A phenylalanine on a helix of the target stood at the centre of this binding site: a broad, greasy aromatic ring with charged residues not far away. The target was a bacterial DUF7666 domain-containing protein, and the binder was a small helical protein. Nothing here was tested in a laboratory; structures and outcomes alike were computed, each effect being called from how convincing the modelled interface looked.

Target sequence: MIVYKGFNEKLQATCGKGIFKYEEGKTYTEEKSKTRSTGFHAAEYILDCLNWYTLDGKNRFFRCEAGGSIDEEEGCSMVVSTELTLEKELNLTEIAFAAMRYIVEHPKRDWRVITRGVCVQEDDAEAIGTDKIAIARGKNPVVAGNRGTVIGLILENADGEIIAASIRKVDDVQTKDSQYYTLTPDRRWVEVHV

Starting binder sequence: NLFDLPLDFIIAAAQLKKASDKDREKIKEKIRAILAKLIEAERNAKSDDDDKASFYDAFFLAVDFFSSFERDFRRRRRRRRR

A model of the two together, with the target as the first chain:
């Protein structure tokens, strides 16, 4: 099962009342001293990891494989497993892509996230100040970001169904710093002048 | 732009999952067309670009999502034959 997990810059994460250090590519198995452990916690929705590790430019995020005994609630992103493999560290664009994949796959689940580093919401979103990612979803979505951020658009039709999505890095060349954009049904980015 | 084709594929796969039997073949044709564009984009991508590495990861996730759906669809057809 594909899941996501956040870590500090030393690849450490909270496990019960302690901190556990992880290694990339390694598989971990929960031992039967479970009175103080509930398994490995990860999220199907990568932005739910931000409840524990903010998108601050220092914290690290991984695509993982959850295995063994897997416990999950219906309609909930949180997953607990007895086996976890750290497969790949994700860059900022890959984090945004993973978020947009989840939103497309589960369009009626909780997908909105407004926290330090991230603005993912209905209609209009901005990546300003210390924000790294902005994603706007709607019938006429609008997004902007500072140079170096990742911005995304998810277009709905009149019935609220997702029909197009696109991600860009704001490089101030093809995608201009602080310029607002919307998305057409044929996936073109159009400048919005306010 | 290289990340957009994987999103097109994922959206089309999500549409196929919800589609009526009438619309399934049209959506499958759309998926095949997007897949052909993905193969062409891979062929033209530079091998040492960080964006190319991100493209391959996005493409893997898109194919994984579609493969899971195809497995469920085949099971449902087998049940209807009984």

That phenylalanine was the target's Phe97. In the starting model, binder helix 1 laid Pro6, Leu7 and Ile10 against it, while Ile11 packed on target residues Val104 and Ile162 to Ala165. At one end of the helix, binder Asp4 and Asp8 formed salt bridges with target Arg187. Binder helix 3 added Ala58 and Leu61 against Phe97, Phe60 on target Ile2 and Arg63, and two more acids: Asp57, paired with Arg63, and Asp64, paired with Arg101. Each variant below was built on the running best, which changed only when a variant surpassed it.

Computationally, the binder carrying K37E (helix 2) and A53S (helix 3) bound comparably to the running best, which stayed as it was. Residue 37 had no steady target contact before or after, so reversing its charge had little to act on. Ser53, like Ala53, only grazed target Lys88.

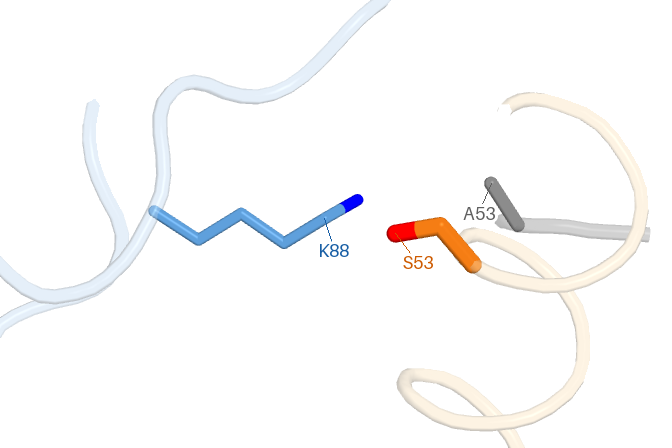
A53S beside target Lys88, with the old side chain gray, the new one orange and the target's residues blue. Here and below, any dashes link polar atoms that lie close in one sampled model; some don't hold up in repeat predictions, and the text doesn't count them.

Relative to the running best, N1H, D8K, D57N and A58Q together were predicted to weaken the association with the target, so none was kept. His1 gained a hydrogen bond to target Arg168, and Gln58 gained one to Arg63. Against that, Lys8 set a positive charge near Arg187 where Asp8 had made a salt bridge, and Asn57 lost steady contact. The likeliest reason was the lost charge pairing, though the four mutations were not separated.

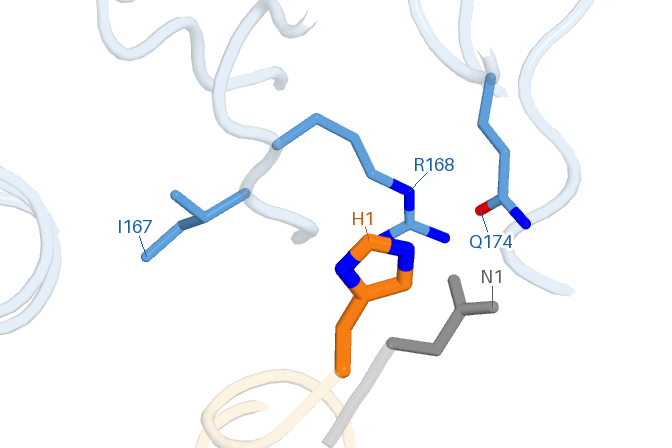
N1H with target residues Ile167, Arg168 and Gln174.

The variant with D4S, P6G, L7R and I10V, all on helix 1, probably bound far less strongly, by prediction, and was dropped. The model could no longer place the binder with confidence, so there were no new contacts to read. Leu7 had packed on Phe97, Met100 and Ile167, and a charged arginine probably suited that greasy surface poorly. Asp4's salt bridge was removed at the same time, so the blame could not be divided.

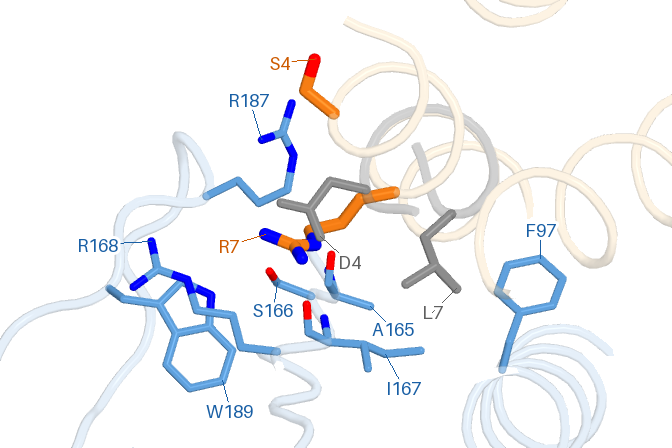
L7R and D4S, the variant laid onto the earlier design's pose, with target residues Phe97, Ala165, Ser166, Ile167, Arg168, Arg187 and Trp189.

F3T, P6M, A14V and F65Q probably made no difference to binding, according to the model, and the running best stood. Thr3 moved from target Thr93 to Phe97 and Ile167, Met6 still covered Phe97, and Val14 packed on Val104 and Glu105. Gln65 lost Phe65's packing on Glu105. New nonpolar contacts may have offset those lost.

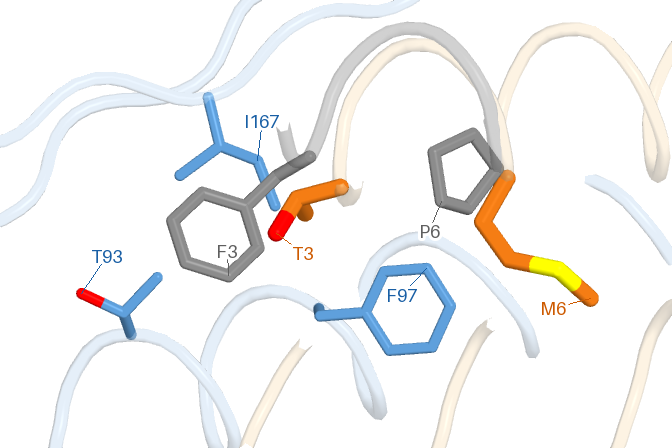
F3T and P6M with target residues Thr93, Phe97 and Ile167.

Computationally, the binder carrying A53S and F60M, both on helix 3, bound comparably to the running best, which was again retained. Ser53 now hydrogen-bonded to Lys88 through both its side chain and its backbone. Met60 lost Phe60's steady packing on Ile2 and Arg63. The new polar contacts may have compensated for that loss.

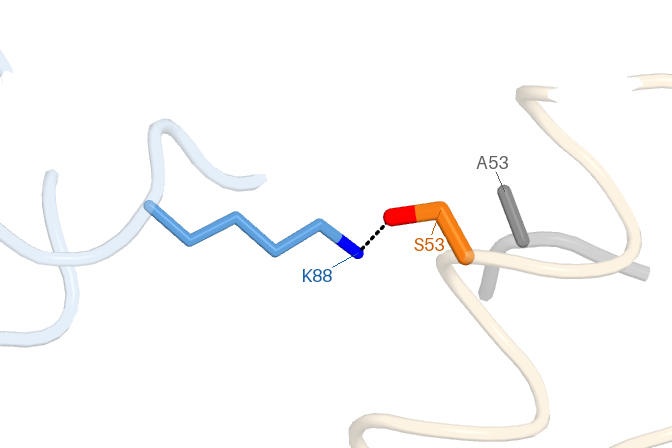
A53S with target Lys88.

Relative to the running best, D4R, I10N, F60G and D64E were predicted to weaken the association with the target severely, and they were discarded. No trustworthy placement survived. Arg4 would have brought positive charge towards Arg187, a plausible source of repulsion, but Asn10 and Gly60 also gave up nonpolar side chains, and the mutations were never separated.

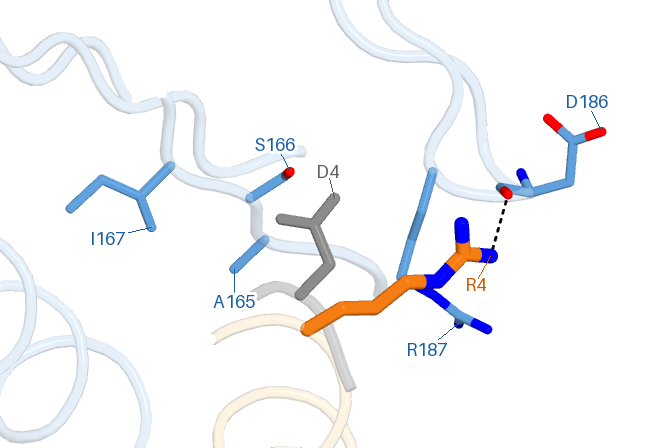
D4R with target residues Ala165, Ser166, Ile167, Asp186 and Arg187.

The D4Y and D57Q variant probably bound less strongly, the model suggested, and the running best was unchanged. Tyr4 still packed on Ser166 and Arg187 but lost Asp4's hydrogen bond to Ser166 and its salt bridge with Arg187. Gln57 exchanged its salt bridge with Arg63 for a hydrogen bond. An uncharged ring probably could not replace the acid beside Arg187.

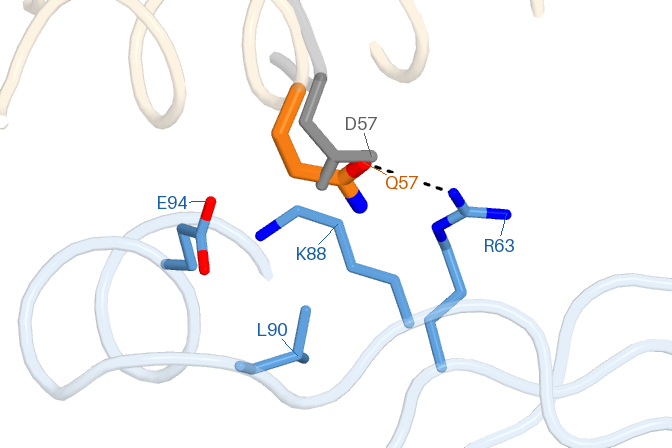
D57Q with target residues Arg63, Lys88, Leu90 and Glu94.

P6V and D57Q probably made no difference to binding, by the model's reckoning, and were not carried forward. Val6 kept the packing on Phe97, while Gln57 made only light contact with its surroundings. Since the same D57Q was tolerated here, D4Y became the likelier culprit in the previous variant.

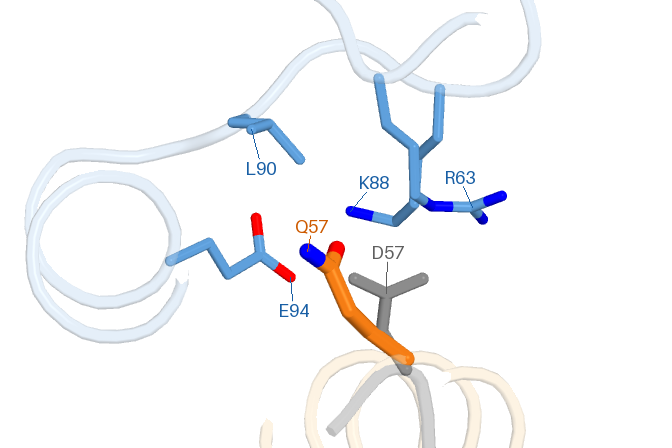
D57Q with target residues Arg63, Lys88, Leu90 and Glu94.

Computationally, the binder carrying F3Y and F65I bound comparably to the running best, which remained in place. Tyr3 kept an aromatic ring on Thr93 and added Phe97; Ile65 packed on Arg101 instead of Glu105. Binder Ser54 lost its contacts with Glu94, which may have cancelled any gain.

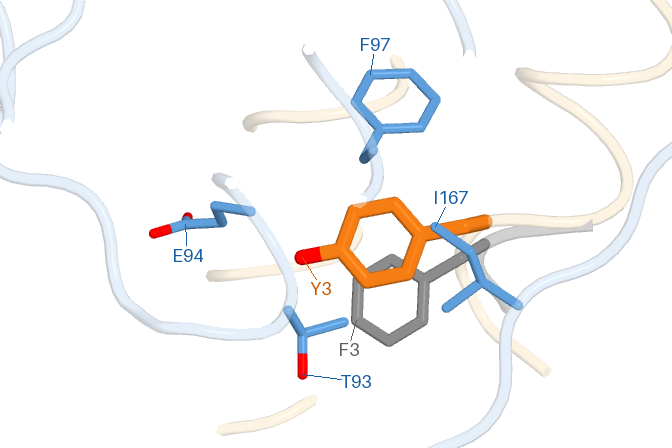
F3Y with target residues Thr93, Glu94, Phe97 and Ile167.

Relative to the running best, F3T, D51N, L61I and F65T were not predicted to alter the association with the target, and they were set aside. Thr3 packed on Phe97, and residue 51 had no steady contact either way. Ile61 kept only Arg101 from Leu61's wider set, and Thr65 touched nothing steadily. These losses did not explain the unchanged prediction.

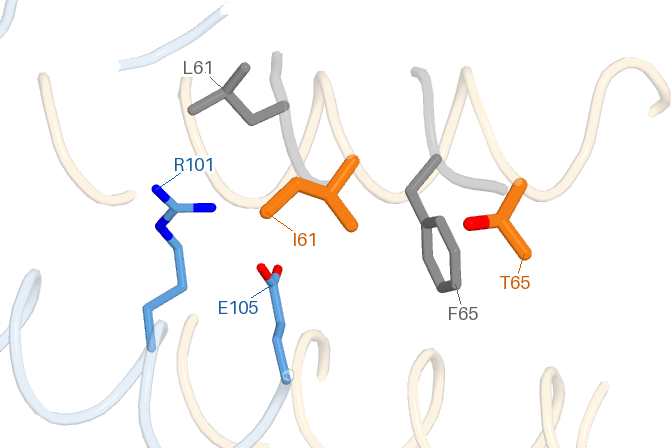
L61I and F65T, the old binder laid onto the new pose, with target residues Arg101 and Glu105.

The variant with F3H, L7V, D51N and D57N probably bound less strongly, in the model's view, and was rejected. His3 still packed on Thr93, and Asn57 hydrogen-bonded to Arg63. Val7, smaller than leucine, kept Phe97, Met100 and Ala165 but lost Ser166 and Ile167. That reduced reach may have contributed, alongside the loss of Asp57's charge.

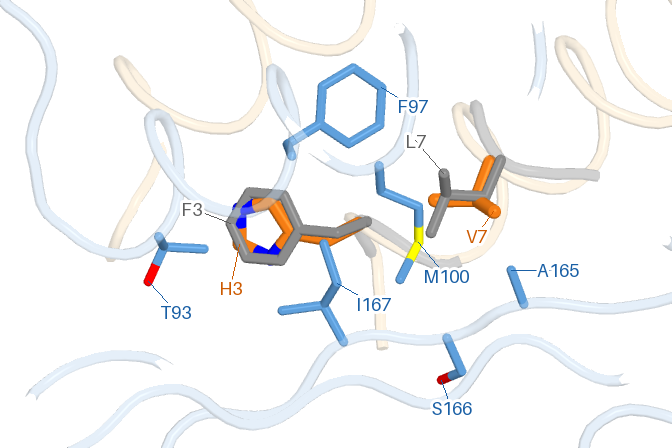
L7V and F3H with target residues Thr93, Phe97, Met100, Ala165, Ser166 and Ile167.

D4Q and I11Y probably impaired binding badly, according to the prediction, and the running best stayed. The model gave no dependable placement. Tyrosine was bulkier than the isoleucine that had packed on Val104 and Ile162 to Ala165, so it may have fitted poorly; Gln4 also lacked the charge to pair with Arg187.

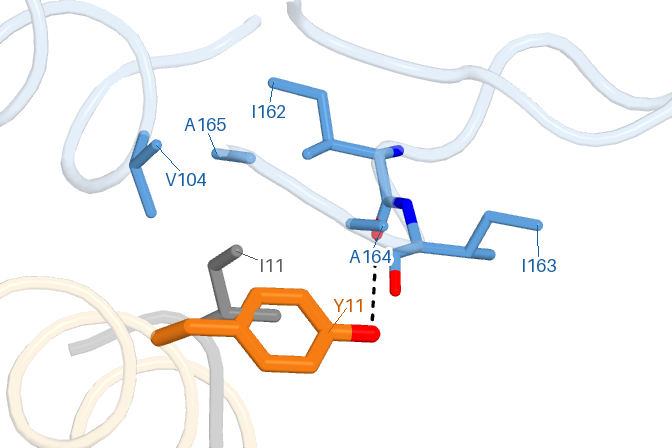
I11Y with target residues Val104, Ile162, Ile163, Ala164 and Ala165.

Computationally, the binder carrying D4K, L7K, I10L and I11M bound far less favorably than the running best, and was abandoned. It settled in a different pose, where none of the four residues had a steady target contact. Lysines at 4 and 7 probably opposed the original arrangement, one by facing Arg187 and the other by placing charge on a nonpolar surface.

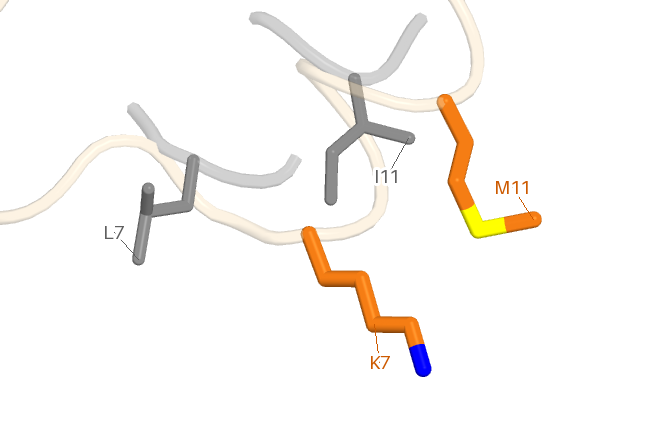
I11M and L7K, the old binder laid onto the new pose, with no target residue close enough to be drawn.

Relative to the running best, I10V and F65L were not predicted to alter the association with the target, so the design was left alone. Val10 lost Phe97 but kept Arg101 and Val104, and Leu65 packed on Arg101. Enough nonpolar contact probably remained, even though Ser54 again lost Glu94.

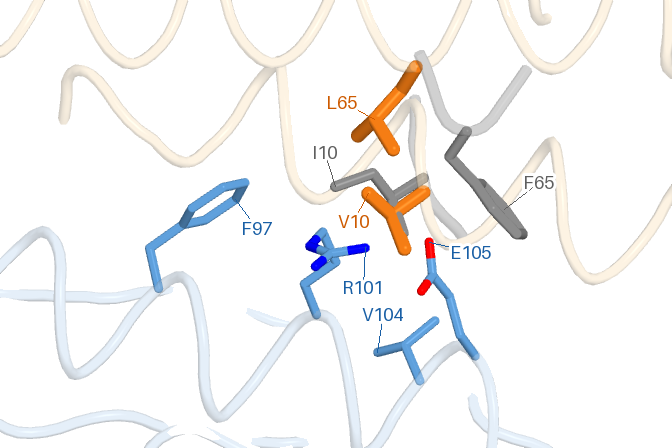
I10V and F65L with target residues Phe97, Arg101, Val104 and Glu105.

The L7F and D57F variant probably bound more strongly, by prediction, and both mutations were carried forward. Phe7 covered the same residues as Leu7. Phe57 gave up the salt bridge with Arg63 but packed on Arg63, Lys88, Leu90, Glu94 and Phe97, and it removed an acid from beside Glu94. The added aromatic surface probably helped, though the two mutations were not tested apart.

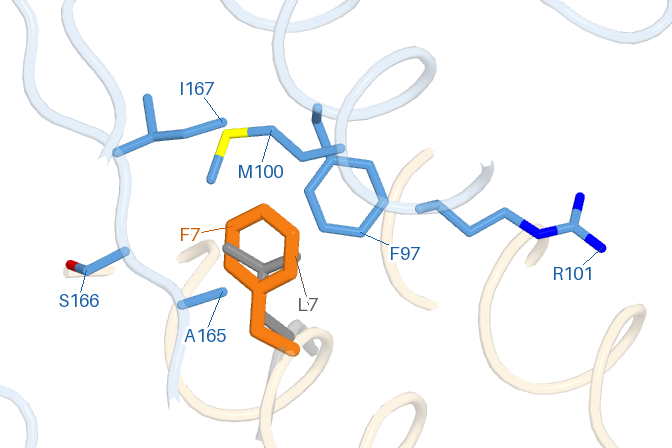
L7F with target residues Phe97, Met100, Arg101, Ala165, Ser166 and Ile167.

F3T and F60D, tried on this new running best, probably impaired binding, the model indicated, and were not kept. Thr3 retained Phe97 but lost Thr93. Asp60 barely reached Arg63 and formed no salt bridge, while Phe60's packing on Ile2 was gone. Losing that nonpolar surface was a plausible cause, but F3T could not be excluded.

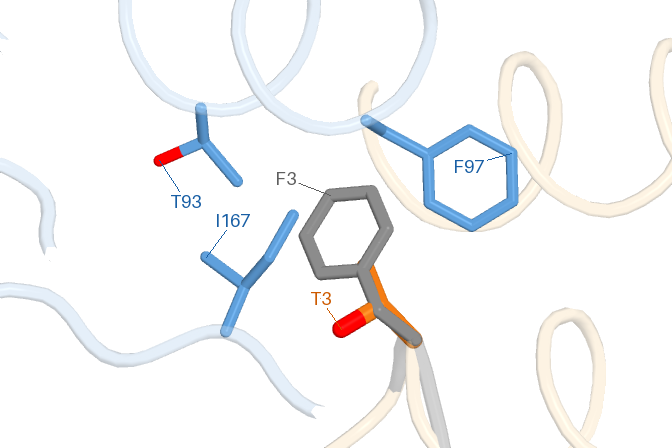
F3T with target residues Thr93, Phe97 and Ile167.

Computationally, the binder carrying Y56R, L61I, D64Y and F65T, all on helix 3, bound favorably compared with the running best, and all four were carried forward. Arg56 had no steady contact. Ile61 kept Ile2, Phe97 and Arg101; Thr65 hydrogen-bonded to Arg101. Tyr64 lost Asp64's salt bridge with Arg101, but still packed on Ile2 and its side chain hydrogen-bonded to that residue's backbone. Tyrosine's mix of ring and polar group may have suited this edge, though no single mutation earned the credit.

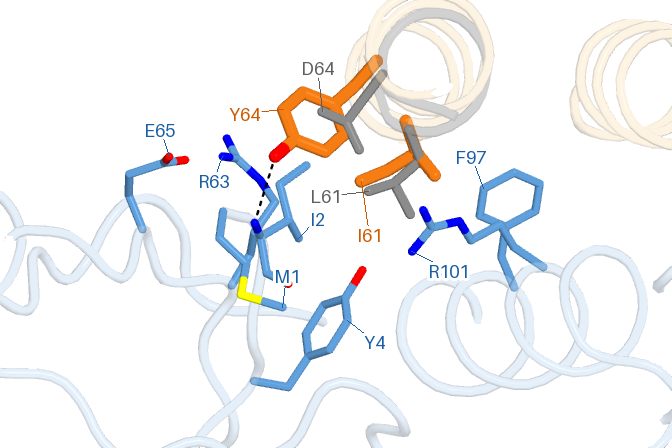
L61I and D64Y with target residues Met1, Ile2, Tyr4, Arg63, Glu65, Phe97 and Arg101.

Relative to the running best, N1D and F3T were predicted to weaken the association with the target, and the design was left unchanged. Asp1 formed a salt bridge with Arg168 but lost Asn1's hydrogen bond to the backbone of Ile167. Thr3 lost Thr93, and Ser54 lost its hydrogen bond to Glu94. The smaller, nonaromatic residue 3 may have contributed, but the new salt bridge made the contacts an incomplete explanation.

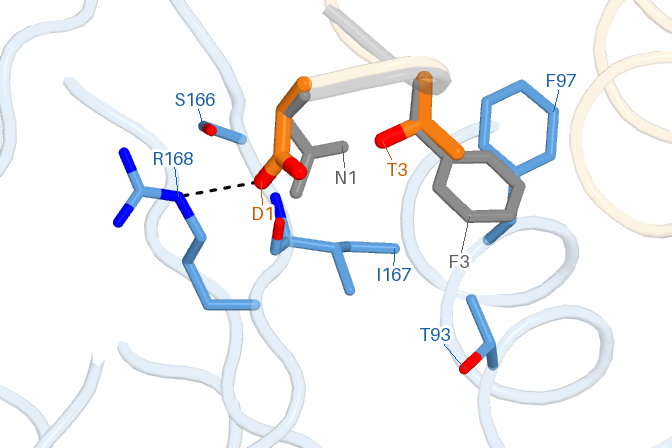
F3T and N1D with target residues Thr93, Phe97, Ser166, Ile167 and Arg168.

The overall best was therefore the design carrying L7F, D57F, Y56R, L61I, D64Y and F65T, predicted to bind far better than the start.

Final binder sequence: NLFDLPFDFIIAAAQLKKASDKDREKIKEKIRAILAKLIEAERNAKSDDDDKASFRFAFFIAVYTFSSFERDFRRRRRRRRR

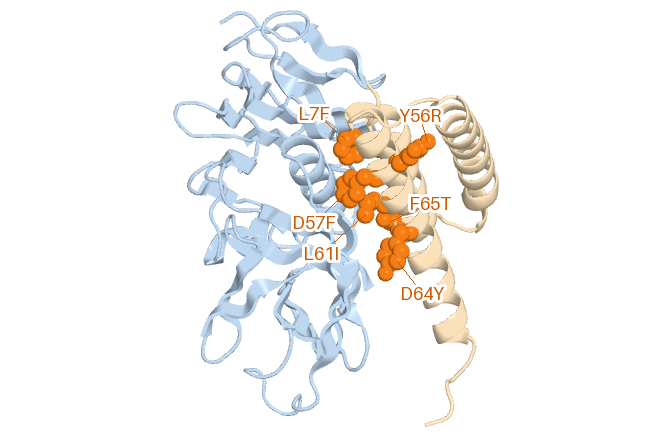
The whole final complex, target pale blue and binder pale orange, with the side chains that differ from the start shown as orange spheres.

What the predictions favored was a nonpolar core around target Phe97, framed by well-placed polar contacts. Position 7 appeared to want a large nonpolar side chain: phenylalanine appeared in an improved variant, while valine, arginine and lysine appeared only in losing ones. Positions 10 and 11 carried nonpolar packing; valine was tolerated at 10, but both replacements at 11 came with changes at Asp4, leaving their own effects uncertain. Position 6 accepted methionine or valine against Phe97.

Asp4 was best kept, since every variant that replaced it lost, and its negative charge matched Arg187. Asp8 plausibly served the same purpose, though its one replacement came in company. On helix 3, position 57 tolerated glutamine and appeared to favor phenylalanine, and position 64 did well with tyrosine, both within grouped changes. Position 60 seemed to prefer a nonpolar side chain: methionine was tolerated, whereas aspartate and glycine came with losses. Position 65 was permissive. Position 3 was less settled, for threonine was tolerated early but accompanied losses later. The chief things to avoid were positive charge facing Arg187 and charged side chains pressed into the nonpolar surface around Phe97.